# Side-chain replacements in a nanobody against a response regulator receiver domain

The target is a response regulator receiver domain-containing protein from Desulfomicrobium.

Target sequence: MAKILIADDSLFQRLVLSKIVKAQQYDFIEAKNGLEALDILRSHKPDLALLDLNMPELSGLEVLEAASQEGLETDIVVITADIQETTRERCFALGARKILSKPPKEQEVLDALNQLISKN

Starting nanobody, numbered sequentially along the chain: DVQLQASGGGSVQAGGSLRLSCVASQNTAGLILMGWYRQVPGSQRERVALIVGNLIIYAGSVEGRFTISRDNAKNSIYLQMNNLKPEDSAVYYCRAFLGSFYWGQGTQVTVSS

A model of the two together, with the target as the first chain:
């Protein structure tokens, strides 16, 4: 059973995303700040991460940079309200696999899960 | 529990240098974050410098002047502060994260013009 990290400081956003993940019969683990997210990436090695950029303690960009420098293998999908092209370019340069706009459409989340989670 | 003891504060003239030290009660290689924050009276604590795994992050106001380093054999981190300015005057706190956040006691840095 695939395990999905859901990292967002908003309880409402985590509930929306966890409902989608659970409906796909995946498990999930939540982080409410960037340090918890990084801790989970290291210790649980989830199959995919859904990562907000605006989190306390450590921003999503700082999580991406730390994960890249540590060679953490979890694929990361960014979900952000920030639509600036420079932010998007930086996320991809730091290894993000996809970037979705907030509020994410359910189908966009499902597409990312289907594309990036190994079924083998 | 992680306990942190900060030291090395003091008074210097502008342009001077200080080195802060923070000793942790457990192996620093296992900590997710260690770093330095500072606070002037009436303000919230602000990030100064962090080590997160292999990543080092500086506040823009101190980049190029301050250097954070780690010595895991001594369970310590350091903040080398060069070219100090009066606006660097603050109480400096070290911080760690391992499942929970931990703060050291503050050490006063005072920079006179």
């Amino acid at each position: 059973m695939a395990k999905i990290l859901i990292a967002d400081d908003s309880l409402f956003q985590r509930l929306v995303l966890s409902k989608i993940v659970k409906a796909q019969q995946y498990d999930f683990i939540e982080a409410k700040n960037g340090l918890e997210a990084l801790d989970i990436l290291r210790s649980h090695k989830p199959d995919l991460a859904l990562l907000d950029l605006n989190m306390p303690e450590l921003s999503g960009l700082e999580v991406l940079e730390a994960a890249s420098q540590e060679g953490l293998e979890t694929d990361i999908v960014v979900i952000t309200a920030d639509i600036q092209e420079t932010t998007r370019e930086r996320c991809f340069a730091l290894g993000a696999r996809k970037i979705l706009s907030k509020p994410p459409k359910e189908q966009e989340v499902l597409d990312a899960l289907n594309q990036l989670i190994s079924k083998n | 529990d992680v306990q942190l003891q900060a030291s090395g504060g003091g008074s210097v003239q502008a342009g001077g240098s200080l080195r802060l030290s923070c000793v942790a009660s457990q192996n620093t290689a296992g900590l997710i974050l260690m770093g330095w924050y500072r606070q002037v009276p009436g303000s919230q604590r602000e990030r100064v410098a962090l080590i997160v795994g292999n990543l080092i992050i500086y506040a823009g106001s101190v980049e190029g002047r301050f250097t954070i380093s780690r010595d895991n054999a001594k369970n310590s981190i350091y903040l080398q502060m060069n070219n100090l300015k009066p606006e660097d005057s603050a109480v400096y706190y070290c911080r760690a994260f391992l499942g929970s956040f931990y703060w050291g006691q503050g050490t006063q840095v005072t920079v006179s013009s």

All structures and binding effects here are computed predictions, not measurements.

## The three CDR loops

Step 1 is p.Ile32Arg + p.Arg95Asn. In the starting nanobody, our initial parent, Ile32 of CDR1 rests against the target's Asp39 and Arg42, while Arg95 of CDR3 forms a salt bridge with the target's Glu57. After these replacements, the binder is predicted to show a large loss in affinity. It has no reliable binding geometry. Losing the salt bridge could be responsible, as could putting a positive charge beside the target's Arg42.

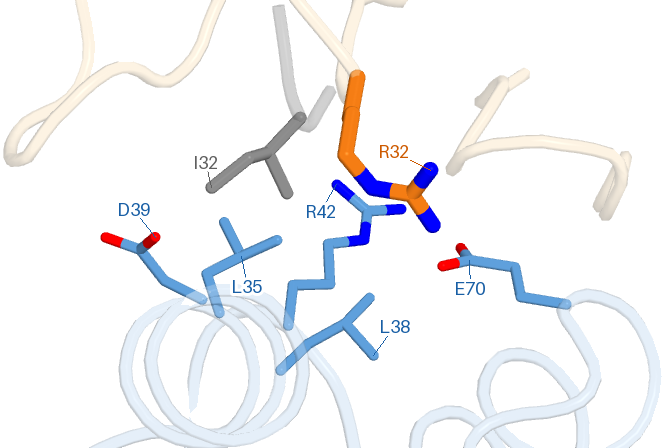
p.Ile32Arg overlaid on the parent's pose near target Leu35, Asp39 and Arg42, with the old side chain gray, the new one orange and target residues blue. Each close-up shows one of several predicted models, with close polar atoms joined by dashes; the text counts only contacts that most of the models share.

Step 2, p.Asn54Thr, changes a CDR2 residue that only grazes the target's Gln69 and Glu70. The complex is likely about as tight as the parent's. Threonine makes a hydrogen bond to Gln69, but such a bond at the rim may just replace one with water. Asn54 stays.

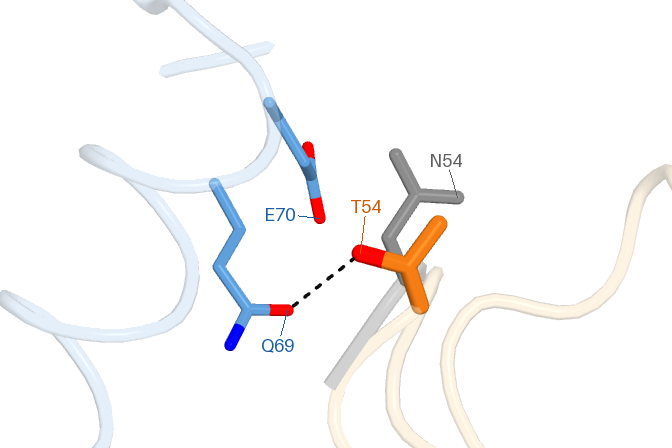
p.Asn54Thr beside target Gln69 and Glu70.

Step 3 is p.Leu33Val + p.Phe101Trp. Leu33 in CDR1 and Phe101 in CDR3 both touch the target's Leu35, and Phe101 also meets Glu57. The predicted verdict is greatly reduced binding, with no dependable placement on the target. Valine may fall short of Leu35, or tryptophan may crowd it. Either way, the parent stands.

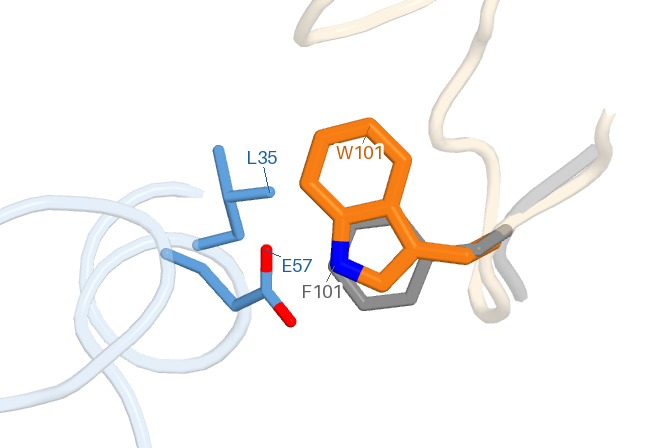
p.Phe101Trp with target Leu35 and Glu57.

## CDR2 along the Glu62–Gln69 helix

Step 4, p.Leu55Gln, replaces a CDR2 leucine lying across the target's Glu65, Ala66 and Gln69. The model returns severely impaired binding and cannot settle on a pose. Glutamine is similar in size but polar, so it is probably a poor cover for Ala66 and the carbon stems of its neighbours.

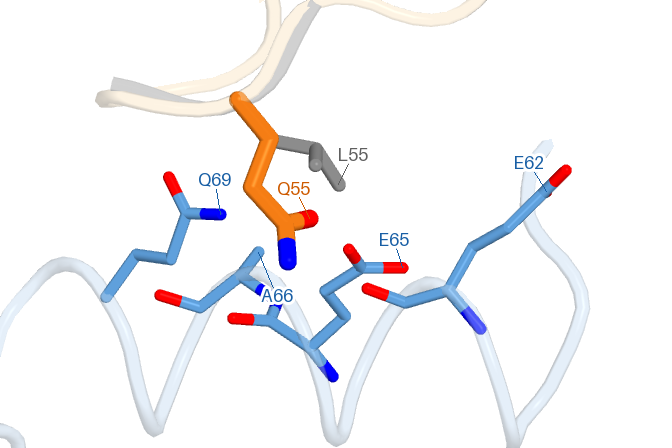
p.Leu55Gln overlaid on the parent's pose at target Glu65, Ala66 and Gln69.

Step 5 is p.Ile57Phe, at a CDR2 residue that leans on the target's Glu62. With this replacement, the binder is expected to lose much of the parent's affinity. Its position becomes uncertain, perhaps because a rigid ring cannot fit where the compact isoleucine does.

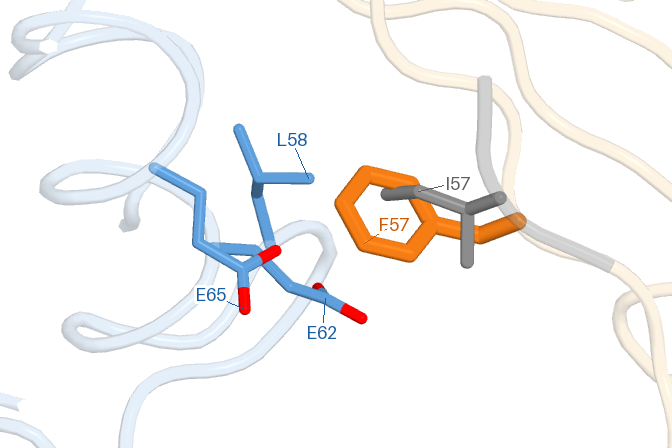
p.Ile57Phe near target Leu58, Glu62 and Glu65.

Step 6, p.Leu55Ile, puts an isomer in place of the leucine contacting the target's Glu65, Ala66 and Gln69. The complex is likely far looser than the parent's, and no convincing arrangement emerges. Isoleucine is just as hydrophobic but branches closer to the backbone, which suggests that shape matters here too.

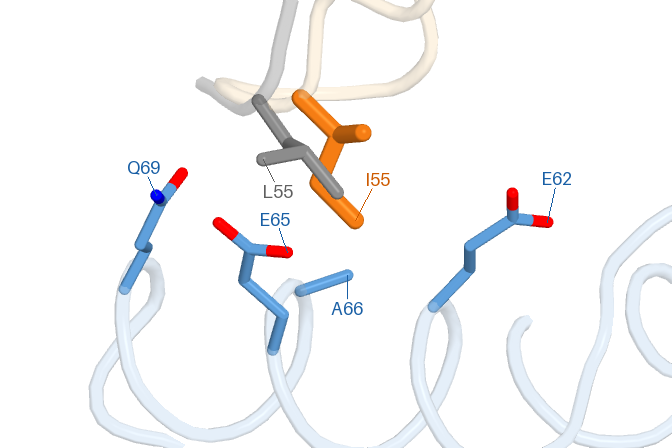
p.Leu55Ile facing target Glu65, Ala66 and Gln69.

Step 7 is p.Leu55Ser, a small polar residue at the same contact with target Glu65, Ala66 and Gln69. The computed verdict is sharply reduced binding, without a well-defined complex. Serine presumably leaves most of that patch uncovered.

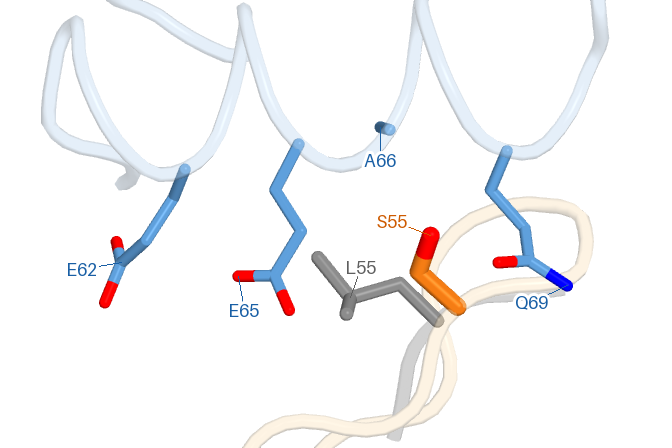
p.Leu55Ser opposite target Glu65, Ala66 and Gln69.

Step 8 is p.Leu55Thr + p.Phe97Ile, changing both that helix contact and a CDR3 ring that sits on the target's Leu35. The prediction is heavily impaired binding, with no trustworthy pose. Threonine combines polarity with early branching, both already unfavourable at 55, so this says little about Ile97. The starting design remains the parent.

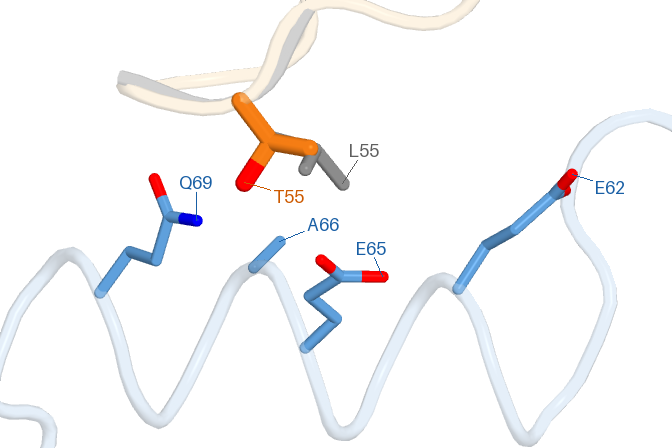
p.Leu55Thr overlaid on the parent's pose near target Glu65, Ala66 and Gln69.

## CDR3 and its neighbouring loops at Glu57 and Leu35

Step 9, p.Arg95Tyr, replaces only the arginine paired with the target's Glu57. Afterwards, the binder is predicted to show a steep drop in affinity, and it no longer docks convincingly. Tyrosine cannot form the salt bridge, which looks important on this acidic surface, though its bulk may also contribute.

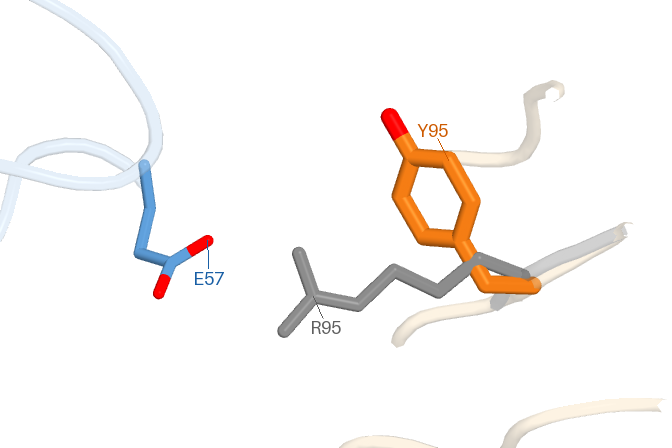
p.Arg95Tyr overlaid on the parent's pose beside target Glu57.

Step 10 is p.Leu55Arg + p.Phe97Val. The old residues contact the target's Glu65, Ala66 and Gln69, and its Leu35, respectively. The complex is likely much looser than the parent's, and its geometry is unresolved. Any attraction between arginine and the nearby glutamates apparently cannot make up for removing two hydrophobic contacts.

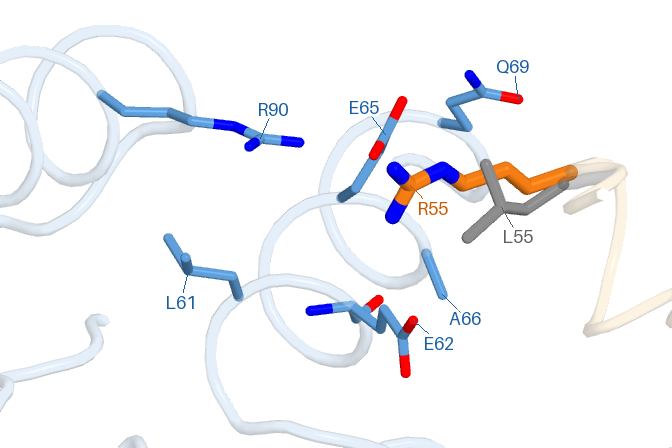
p.Leu55Arg overlaid on the parent's pose among target Glu62, Glu65, Ala66 and Gln69.

Step 11, p.Phe97Thr, changes the ring on the target's Leu35 by itself. The modelled verdict is strongly reduced binding, with no credible pose. Threonine probably offers too little nonpolar surface to cover the leucine. Phe97 stays in the parent.

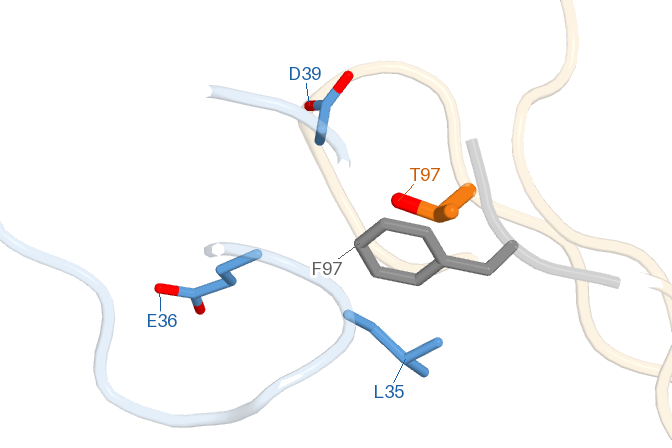
p.Phe97Thr with target Leu35, Glu36 and Asp39.

Step 12 is p.Ile32Leu, at the CDR1 contact with the target's Asp39 and Arg42. The model reports improved binding. Leucine keeps both contacts and adds the target's Leu35 and Leu38. Moving the branch outward seems to let it reach the hydrophobic part of this helix. This variant becomes the parent.

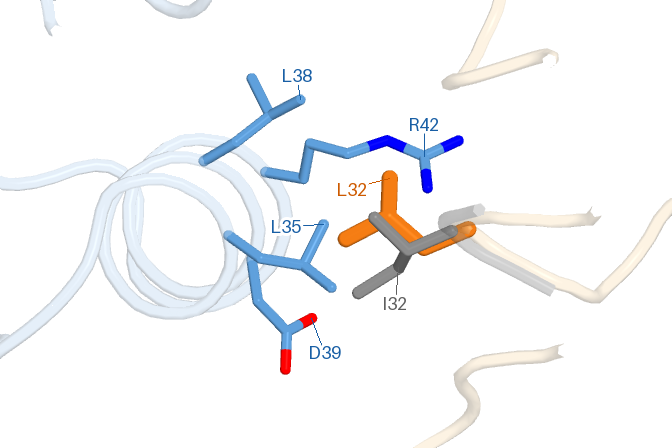
p.Ile32Leu against target Leu35, Leu38, Asp39 and Arg42.

Step 13 is p.Phe97Tyr. In the new parent, Phe97 touches the target's Asp39 as well as Leu35. After the replacement, the binder is expected to gain affinity. Tyrosine covers the same residues, so packing alone does not explain the gain, but its hydroxyl plausibly suits the neighbouring carboxylate. Tyr97 is carried forward.

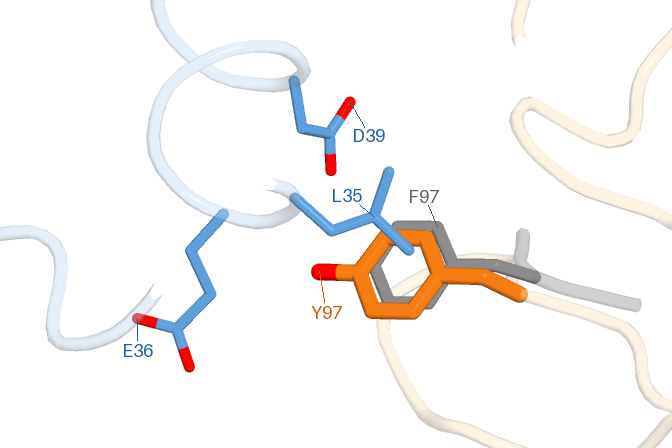
p.Phe97Tyr next to target Leu35, Glu36 and Asp39.

## CDR2 between the two helices

Step 14 is p.Gly53Asp + p.Leu55Phe. Gly53 only brushes the target's Glu70. Leu55 now lies on the target's Glu65 and Ala66, with a backbone hydrogen bond to Gln69. The complex is likely far looser than the parent's and cannot be placed reliably. Aspartate may be repelled by Glu70, or phenylalanine may overfill the leucine's space. Neither is kept.

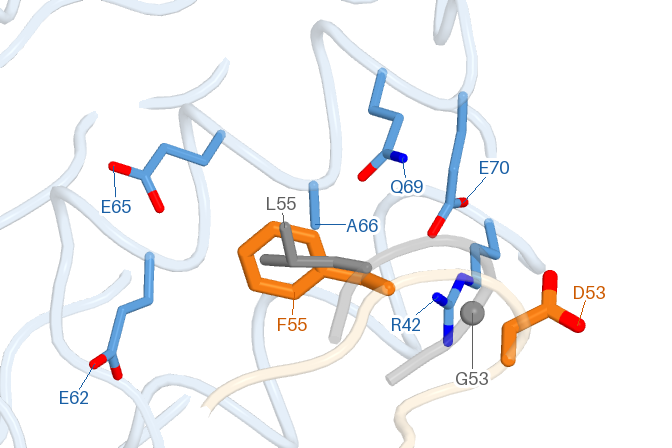
p.Gly53Asp + p.Leu55Phe near target Arg42, Glu65, Ala66, Gln69 and Glu70.

Step 15 is p.Leu31Phe + p.Gly53Val. Leu31 in CDR1 has no persistent target contact, and Gly53 scarcely reaches the target's Glu70. The predicted verdict is improved binding. Val53 nestles against the target's Arg42 and Glu70, while Phe31 makes no lasting contact. Filling the gap at 53 is the more obvious explanation, but an indirect effect of Phe31 cannot be excluded. Both enter the parent.

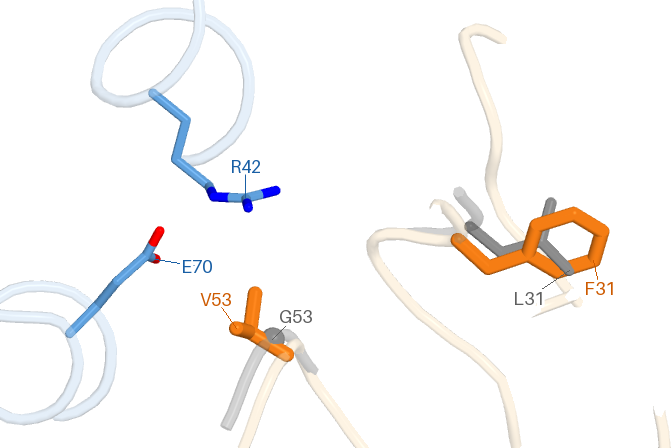
p.Leu31Phe + p.Gly53Val with target Arg42 and Glu70.

Step 16, p.Leu55Gly, removes the side chain lying on the target's Glu65 and Ala66, at the residue with a backbone hydrogen bond to Gln69. The model gives drastically impaired binding and no settled pose. Glycine could still make a backbone bond, so the loss probably reflects missing packing or a floppier loop. Leu55 stays.

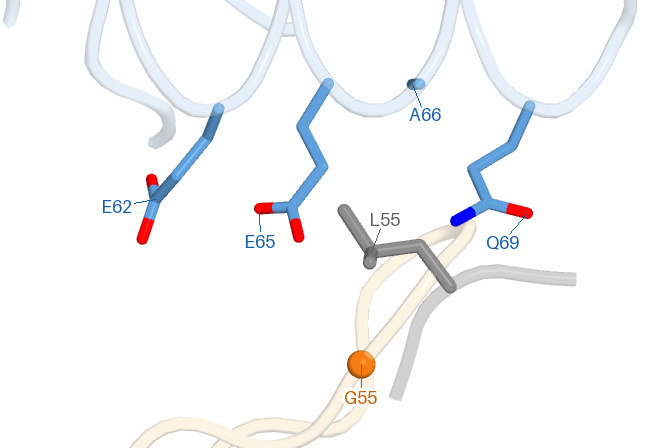
p.Leu55Gly across from target Glu65, Ala66 and Gln69.

## CDR1 and CDR3 on the Leu35–Arg42 helix

Step 17 is p.Gly30Asp + p.Leu33Met, both in CDR1. Gly30 makes no regular contact, and Leu33 touches the target's Leu35. With this pair, the binder is predicted to gain affinity over the parent. Met33 still meets Leu35, Asp30 has no steady partner, and a hydrogen bond that the parent makes from Tyr97 to the target's Asp39 disappears. The contacts do not explain the gain. Flexible methionine may fit better, or replacing glycine may steady the loop. Both are carried forward.

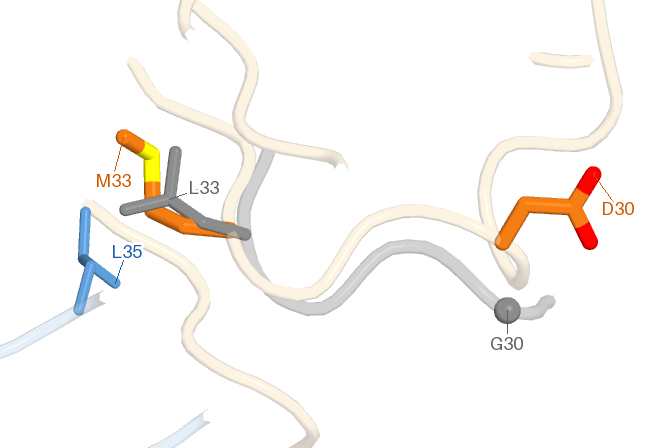
p.Gly30Asp + p.Leu33Met with target Leu35.

Step 18, p.Tyr97Met, replaces the ring spanning the target's Leu35 and Asp39. The complex is likely looser than the parent's. Methionine holds on to Leu35 but loses Asp39, suggesting that a long hydrophobic chain does only part of an aromatic ring's job. Tyr97 is retained.

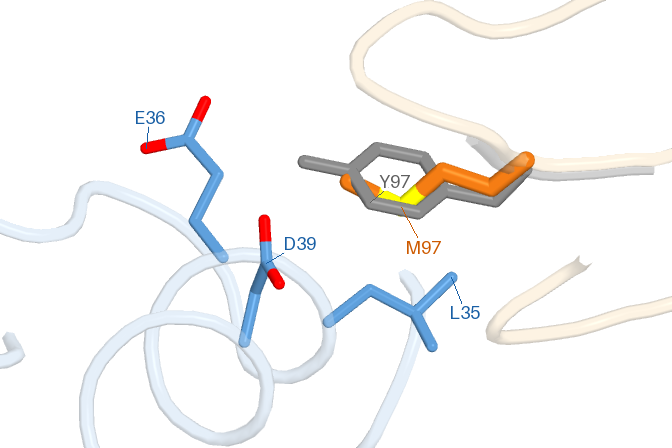
p.Tyr97Met near target Leu35, Glu36 and Asp39.

Step 19 is p.Leu32Phe + p.Arg95Pro. Leu32 contacts the target's Leu35, Leu38, Asp39 and Arg42, and Arg95 pairs with its Glu57. The computed verdict is greatly reduced binding. Phe32 keeps the same partners, but Pro95 has none. The binder's framework Tyr37 gains a hydrogen bond to Glu57, its Val52 shifts from target Leu58 to Leu35, and its Leu55 loses both the Glu65 contact and the backbone bond to Gln69. Losing Arg95 is the likelier cause, given step 9, although Phe32 is not tested alone. The parent stands.

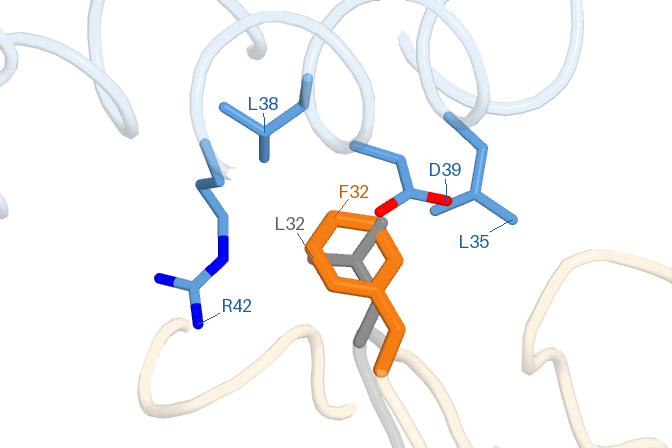
p.Leu32Phe against target Leu35, Leu38, Asp39 and Arg42.

## The whole interface

The best design comes from step 17 and carries p.Gly30Asp + p.Leu31Phe + p.Ile32Leu + p.Leu33Met + p.Gly53Val + p.Phe97Tyr. It has a confidently modelled interface and is predicted to bind far better than the starting nanobody.

Final sequence: DVQLQASGGGSVQAGGSLRLSCVASQNTADFLMMGWYRQVPGSQRERVALIVVNLIIYAGSVEGRFTISRDNAKNSIYLQMNNLKPEDSAVYYCRAYLGSFYWGQGTQVTVSS

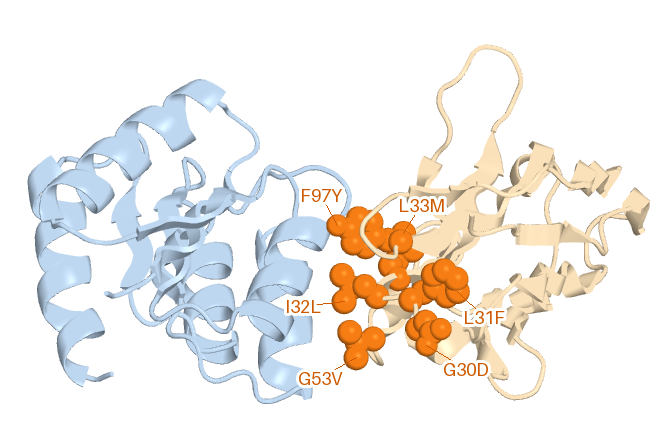
The final complex, with the target pale blue, the binder pale orange and side chains that differ from the start as orange spheres.

The predictions favor hydrophobic cover around the target's Leu35, supplied by the binder's Leu32, Met33, Tyr97 and Phe101. Leucine beats isoleucine at 32. Position 97 does best with an aromatic ring, preferably tyrosine, which also reaches the target's Asp39.

In CDR2, they favor leucine at 55, against the target's Glu65, Ala66 and Gln69, and isoleucine over phenylalanine at 57, against Glu62. The binder's Val52 covers target Leu58, and its Val53 meets target Arg42. Val53, Met33, Phe31 and Asp30 arrive in pairs, so their individual value is uncertain.

The favored designs keep two salt bridges, from binder Arg95 to target Glu57 and from framework Arg47 to target Glu62. Arg47 also hydrogen-bonds to the backbone of Glu57, though it is never varied. The predictions argue against giving up Arg95, shrinking residue 97, or replacing Leu55, even with its isomer. Acidic as this surface is, much of what it appears to want is closely fitted nonpolar packing.